# Shaping a minibinder against a FAS1-like dehydratase domain

The target was a FAS1-like dehydratase domain-containing protein from Chloroflexota. Its site combined the exposed edge of a β-strand with neighbouring helices and loops.

Target sequence: MIPEEVKQFIGRTDPPIIRHVEKGAIRRYAEAVGNDNPLHYDEEYARKTKYGSIIAQPGFWGWPTETPSSSTGLAEIVGELQAALARGGFPRILDGGISYDFFLPVRAGDTIVASPKVTGLSEKEGKSGSMIICNFETTYVNQNGDLVAKSYQTFIAR

Starting minibinder, 87 residues: MEPLVSVRLEFDEDEIEELEELLEEDEEDDEDDEDEVFDAGVPLRDLKQIVRRLFEEPGYELTPLEYQFAMRRVAASILASKLLDRS

Folding the sequences together gives this model.
Amino acid sequence: MIPEEVKQFIGRTDPPIIRHVEKGAIRRYAEAVGNDNPLHYDEEYARKTKYGSIIAQPGFWGWPTETPSSSTGLAEIVGELQAALARGGFPRILDGGISYDFFLPVRAGDTIVASPKVTGLSEKEGKSGSMIICNFETTYVNQNGDLVAKSYQTFIAR
Amino acid sequence: MEPLVSVRLEFDEDEIEELEELLEEDEEDDEDDEDEVFDAGVPLRDLKQIVRRLFEEPGYELTPLEYQFAMRRVAASILASKLLDRS
Repeated sequence: MIPEEVKQFIGRTDPPIIRHVEKGAIRRYAEAVGNDNPLHYDEEYARKTKYGSIIAQPGFWGWPTETPSSSTGLAEIVGELQAALARGGFPRILDGGISYDFFLPVRAGDTIVASPKVTGLSEKEGKSGSMIICNFETTYVNQNGDLVAKSYQTFIAR
Repeated sequence: MEPLVSVRLEFDEDEIEELEELLEEDEEDDEDDEDEVFDAGVPLRDLKQIVRRLFEEPGYELTPLEYQFAMRRVAASILASKLLDRS
């Protein structure tokens, strides 16, 4: 049985997270993860591709934010939901995974607006008792209003 | 609209049950296992090091959930980059 406090999260959104993508940050991210794809750091290589210029590694929306809790891109509403789940008898939370659809490249000078939403809460029975499956979708839109990406995140509470 | 690339790093129901069983039986955190491989083919120890380099700062340590999320985000990003059509 999903706790009543938790049910109130269905359809909730956070304030959007706004990121500014800087050229040096694109290179730094790719270097930090050890990515050898020249699309992210070699201007001449990228110019010859269908992209026409350097693009950010997919999933890089700009460097870490003004608040530490948002540095990983994990929505702040997840922390609120986690606390409500704990009060409702589900104190352990696990990352159930993430999926992305990337529609448009991201380039230096872009502003990316990420808008997370709680899209699903369901209960399942596991061997150790009930689990609550929490689904989030995040929409990523650029400065022109274009859909850049969507992500689908699952958390599991028990 | 057809995406440029899509990546899927999610557990299905069977995998979620297996993960729950592992957590119930193993009360110790053995994330130091260097032989495990994440879905994107990146060793877990490398993902841990990358996440620390990218996101940890003096005075702020990531919570376990933030850590798990960041590792999957980084893994998905690496995989998506590998799958991009470069023509």

All structures and changes in binding described here were predicted, not measured. Each variant was built on and compared with the incumbent, the best design up to that point. Target residues are labelled as such, and all others are the binder's.

## The paired strand and first helix

The first variant carried tryptophan in place of Met1, tyrosine in place of Glu10 and serine in place of Phe11. Predicted binding was essentially unchanged, so the starting design stayed. Tyr10 added hydrogen bonds to the target backbone without evident benefit. Ser11 lost the packing against target Gly96 but kept the backbone hydrogen bond, which needs no large side chain.

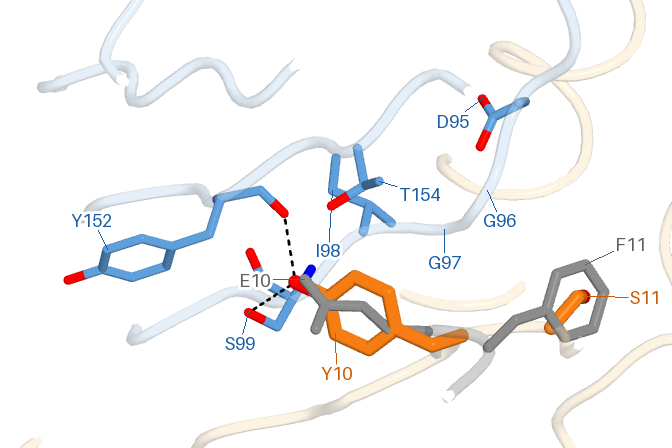
Tyrosine in place of Glu10 and serine in place of Phe11 near target Gly96 and Ser99, with old side chains gray, new ones orange and target residues blue. In every panel, a dashed line is a polar contact in that particular model; the text counts only contacts that most of the models share.

Leucine in place of Phe11, alanine in place of both Ile16 and Pro58, and proline in place of Leu62 improved predicted binding, and this variant became the incumbent. Leu11 preserved both contacts with target Gly96. Ile16 had rested on target Met131 and Ile156, whereas Ala16 met target Leu94. Glu13 and Asp14 gained salt bridges to target Arg158 and Lys127, respectively. A smaller residue 16 may have let the helix settle differently, though no replacement was tested alone.

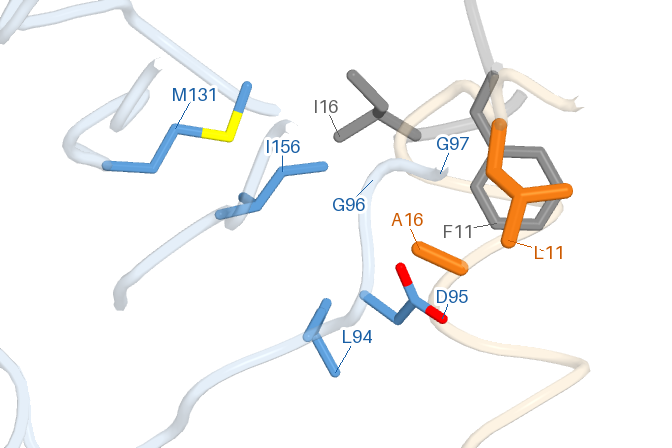
Leucine in place of Phe11 and alanine in place of Ile16, near target Leu94, Gly96 and Ile156.

With tyrosine in place of Arg8, arginine in place of Tyr60 and methionine in place of Ala70, predicted binding was reduced. Position 8 lost its salt bridge to target Asp101 and its hydrogen bond to the backbone of target Tyr100, while position 60 loosened from target Pro68. These losses perhaps outweighed Met70's new contact with target Thr72.

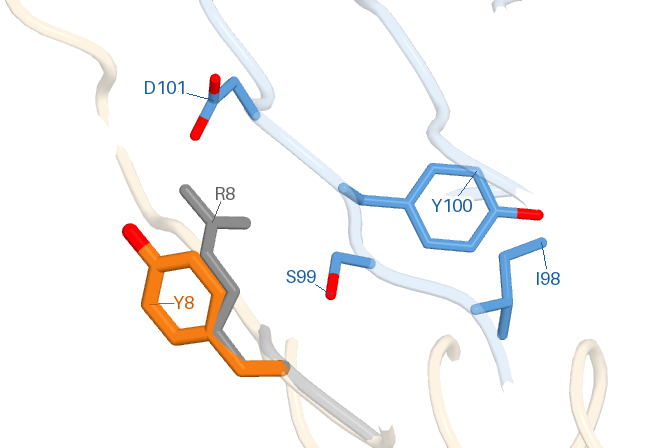
Tyrosine in place of Arg8, beside target Ser99 and Asp101.

Next came methionine in place of Ala16, valine in place of Glu20, histidine in place of Glu57 and glutamate in place of Ala76. Predicted binding was greatly reduced. Position 16 exchanged target Leu94 for target Ile133 and Ile156, and Val20 could not keep the salt bridge to target Arg92. Glu76 brought a charge against target Ile98 and Tyr100, probably a poor setting for a group that favors water.

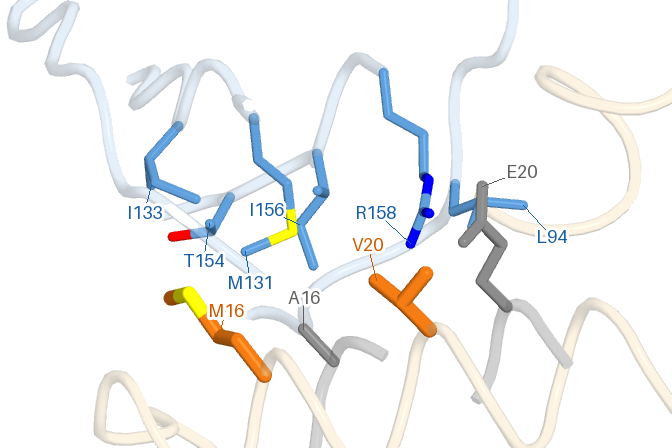
Valine in place of Glu20 and methionine in place of Ala16 near target Leu94 and Ile156, with the old binder overlaid on the new pose.

## The strand and the second and third helices

Tyrosine in place of both Leu4 and Leu84, tryptophan in place of Leu54 and valine in place of Gln68 reduced predicted binding. Tyr4 lost target Pro105, and Tyr84 traded nonpolar contacts with target Leu39 and Pro58 for a hydrogen bond to target Tyr51. Position 54 shifted from target Trp63 and Glu66 to target Pro64, while Arg73 lost its salt bridge to target Glu66.

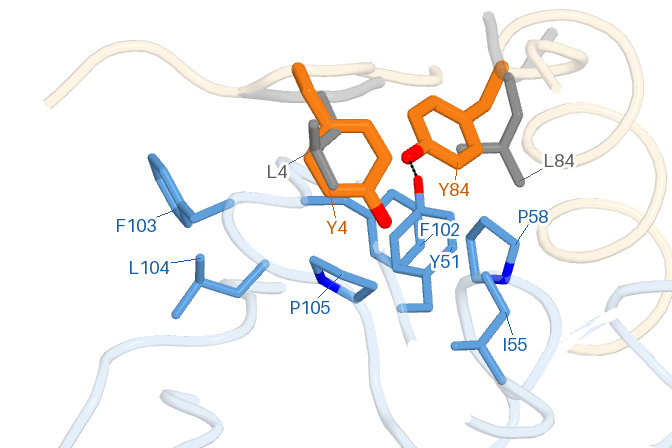
Tyrosine in place of Leu4 and Leu84, near target Tyr51, Pro58 and Phe102.

Valine in place of Met1, methionine in place of Leu9, histidine in place of Leu19 and serine in place of Phe69 left predicted binding about the same, and were not kept. Met9 maintained the backbone pairing with target Ile98. Ser69 gave up the ring's packing against target Gln153 and Phe155, suggesting that it was dispensable in this combination.

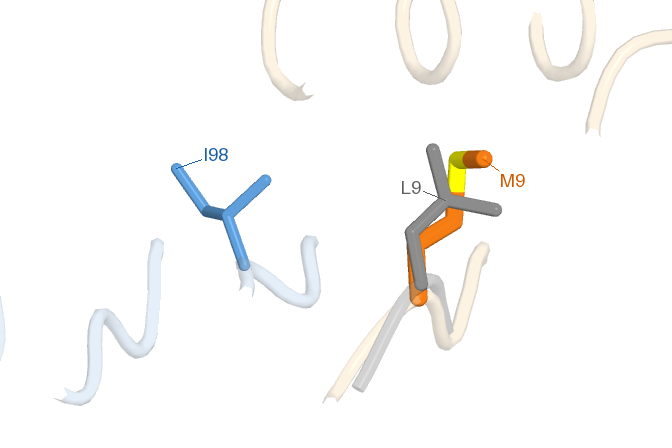
Methionine in place of Leu9, beside target Ile98.

A variant with glycine in place of Pro3, tyrosine in place of Glu10 and histidine in place of Arg73 showed reduced predicted binding. Gly3 only grazed target Phe103, where proline had packed. His73 hydrogen-bonded to target Thr72 and Tyr100 but lost the salt bridge to target Glu66. Being mostly neutral, histidine was probably a poor substitute for arginine.

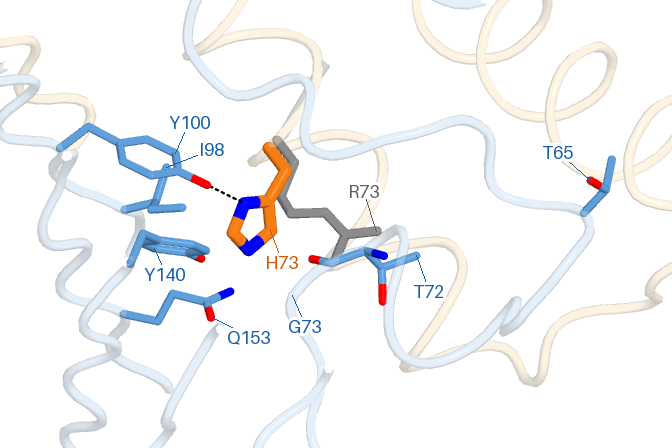
Histidine in place of Arg73, among target Thr72, Ile98 and Tyr100.

With isoleucine in place of Val7 and tyrosine in place of both Ala16 and Leu54, predicted binding was sharply reduced. Ile7 still paired with the backbone of target Tyr100 but no longer packed against that residue. Tyr16 met target Ile156 instead of target Leu94. Tyr54, like the earlier tryptophan, moved to target Pro64, and Arg73's salt bridge again disappeared. The large rings may have displaced the helices.

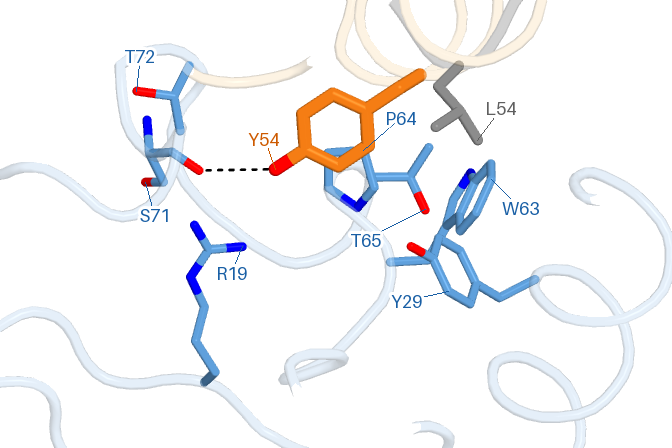
Tyrosine in place of Leu54, near target Trp63 and Pro64.

Proline in place of Glu2, methionine in place of Arg72 and lysine in place of Arg73 improved predicted binding, and all three were carried forward. Lys73 retained the salt bridge to target Glu66. Met72 gave up a salt bridge to target Asp95, while Gln68 gained a hydrogen bond to that residue's backbone. Pro2, like the glutamate, only brushed target Phe103. These contacts did not clearly explain the gain.

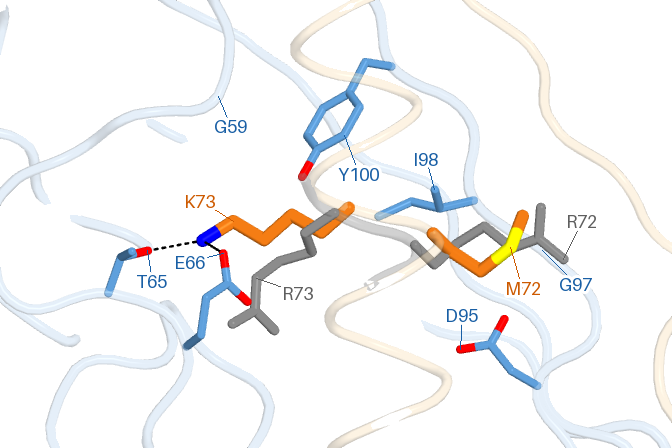
Lysine in place of Arg73 and methionine in place of Arg72, near target Glu66 and Asp95.

## Polar contacts along the strand and helices

Tyrosine in place of both Glu20 and Gln68, with glutamine in place of Ser87, reduced predicted binding. Tyr20 touched target Arg92 but could not form the salt bridge, and Gln87 lost the backbone hydrogen bond to target Lys50. Tyr68's added packing against target Leu94 and Asp95 apparently did not compensate.

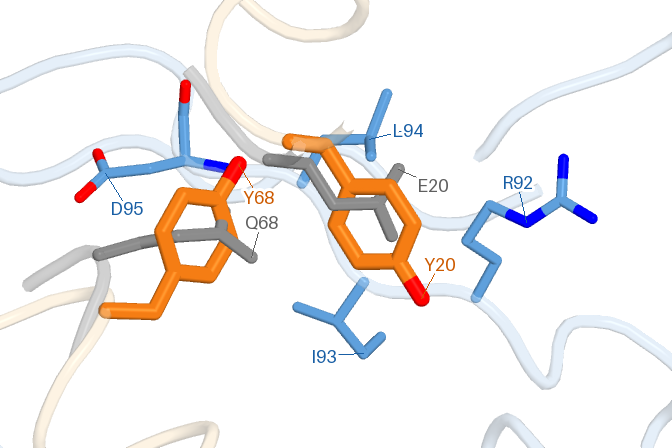
Tyrosine in place of Glu20 and Gln68, near target Arg92, Leu94 and Asp95.

Another variant combined aspartate in place of Ser6, glutamine in place of both Leu9 and Glu13, and proline in place of Lys73. Predicted binding was greatly reduced. The strand lost hydrogen bonds to target Asp101 and Ile98, and salt bridges to target Arg158 and Glu66 vanished from positions 13 and 73. Asp6 may have repelled target Asp101, and proline, lacking a backbone NH, may have distorted the third helix.

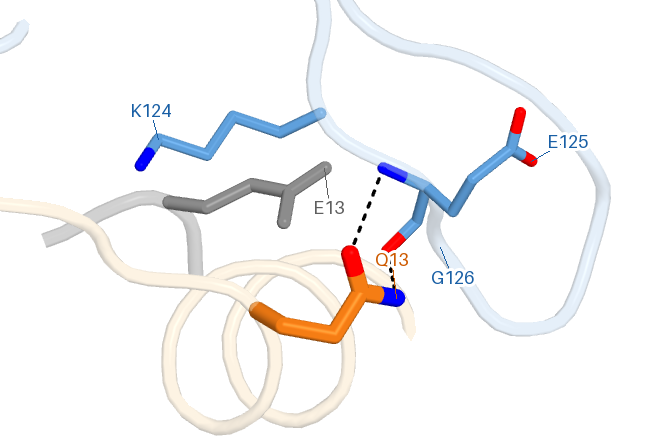
Glutamine in place of Glu13 near target Lys124 and Gly126, with the old binder overlaid on the new pose.

Asparagine in place of both Ser6 and Ser81, arginine in place of Gln68 and aspartate in place of Ala76 strongly reduced predicted binding. Arg68 gained a salt bridge to target Asp95, but Asp76 set an acid against target Tyr100, plausibly at a cost. Asn81 kept serine's hydrogen bond to target Asn35 while losing those to target Asn37 and His40.

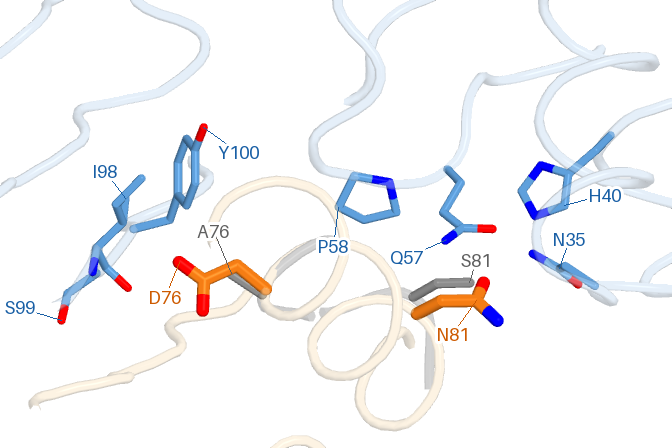
Asparagine in place of Ser81 and aspartate in place of Ala76, near target Asn35, His40 and Tyr100.

With leucine in place of Glu10, methionine in place of Ile50 and tyrosine in place of Gln68, predicted binding was reduced. Position 10 remained peripheral, Met50 added target Ala32, and Tyr68 again lay against target Leu94 and Asp95. The cost may have arisen elsewhere, as Val74 parted from target Val33 and Leu4 from target Pro105.

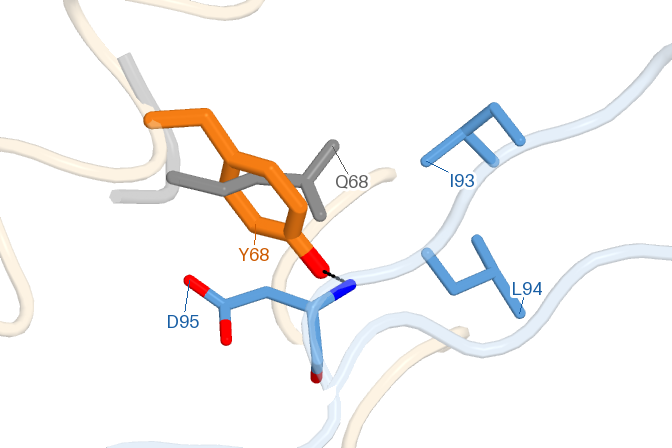
Tyrosine in place of Gln68, beside target Leu94 and Asp95.

## The connecting loops and helix faces

Glutamate in place of both Asp32 and Tyr60, with valine in place of Glu61, left predicted binding effectively unchanged, and the incumbent stood. Positions 32 and 61 had no lasting target contact before or after. Glu60 kept target Thr67 but released target Pro68, suggesting that the ring was not essential.

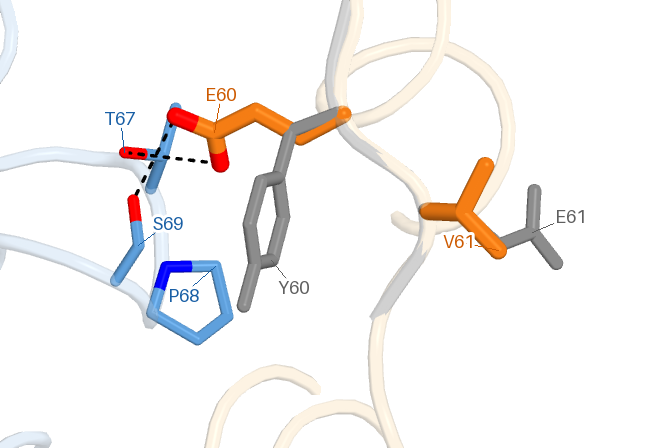
Glutamate in place of Tyr60 and valine in place of Glu61, near target Thr67 and Pro68.

The next variant had arginine in place of Glu13, glutamate in place of Ala16, proline in place of Glu57 and phenylalanine in place of Tyr60. Predicted binding was markedly reduced. Reversing the charge at 13 removed its bonds to target Lys127 and Arg158, both likely to repel arginine. Glu16 extended to target Ile156, and Glu20 lost its salt bridge to target Arg92.

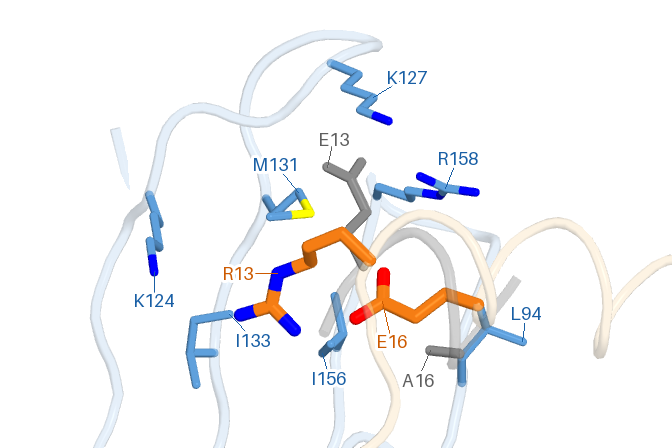
Arginine in place of Glu13 and glutamate in place of Ala16, near target Lys127, Ile156 and Arg158.

Aspartate in place of Glu10, glutamate in place of both Ala16 and Ala76, and alanine in place of Glu57 greatly reduced predicted binding. Positions 10 and 57 had little contact to lose. Glu16 left target Leu94 for target Ile156, and Glu76 again met target Ile98 and Tyr100. Charge against these largely nonpolar surfaces seemed the likeliest cause.

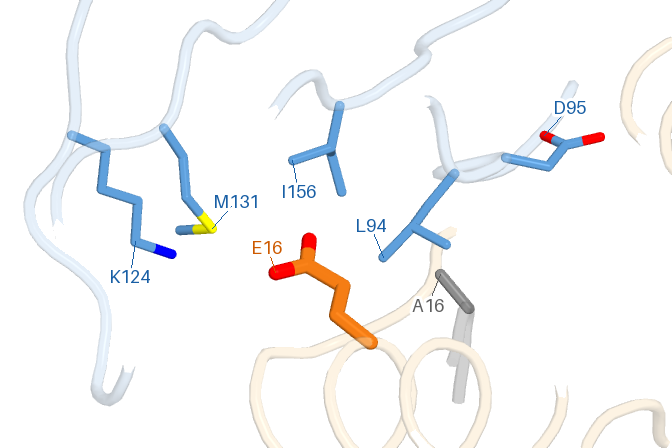
Glutamate in place of Ala16, near target Leu94 and Ile156.

## The C-terminal tail

With alanine in place of Ser81, glutamate in place of Asp85 and glutamine in place of both Arg86 and Ser87, predicted binding was about unchanged, so none was kept. Position 81 lost its hydrogen bonds and the tail released target Lys50, while Ala81 touched target Gln57 and Glu85 bonded to target Asn37. The original polar contacts may have offered little advantage over contacts with water.

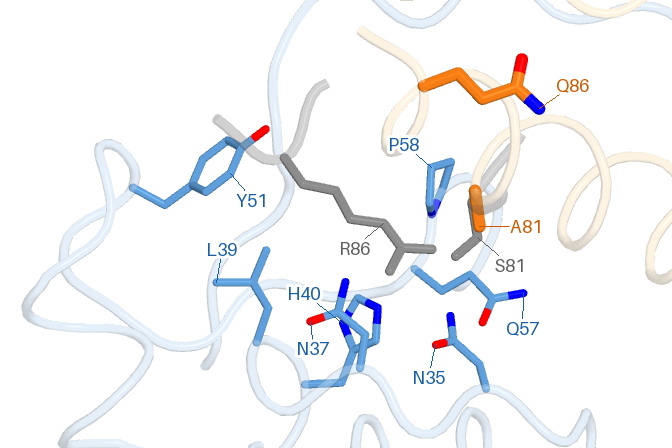
Alanine in place of Ser81 and glutamine in place of Arg86, near target Asn37, His40 and Gln57.

## The whole interface

The best design overall differed from the start by Pro2, Leu11, Ala16, Ala58, Pro62, Met72 and Lys73.

Final sequence: MPPLVSVRLELDEDEAEELEELLEEDEEDDEDDEDEVFDAGVPLRDLKQIVRRLFEEAGYEPTPLEYQFAMMKVAASILASKLLDRS

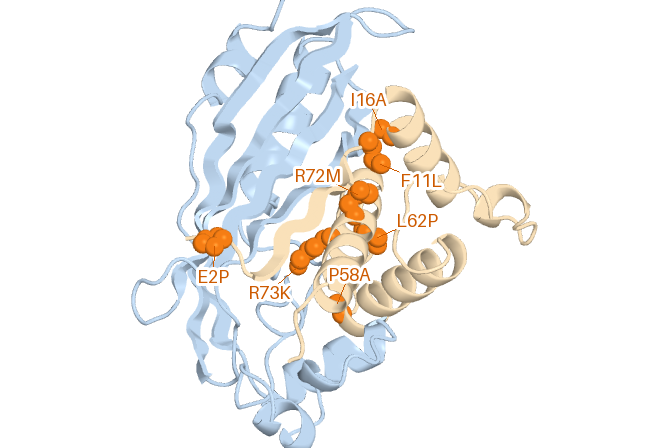
The final complex, with the target pale blue, the binder pale orange and side chains that differ from the start as orange spheres.

Because replacements came in groups, preferences at single positions remain inferences. The predictions favored a strand running from Leu4 to Leu11, paired through its backbone with target Phe102, Tyr100, Ile98 and Gly96, with modest aliphatic side chains at 4 and 7. They favored acids at 13, 14 and 20, facing target Arg158, Lys127 and Arg92, and a positive residue at 73, facing target Glu66. Small, nonpolar alanine suited 16 and 76, against target Leu94 and Tyr100, while leucine suited 54 and glutamine 68.

The predictions disfavored variants with bulk or charge at 16, acids at 76, aromatic rings at 8, 54 or 68, or no positive charge at 73. They were more tolerant at position 1, Phe69 and the last three residues.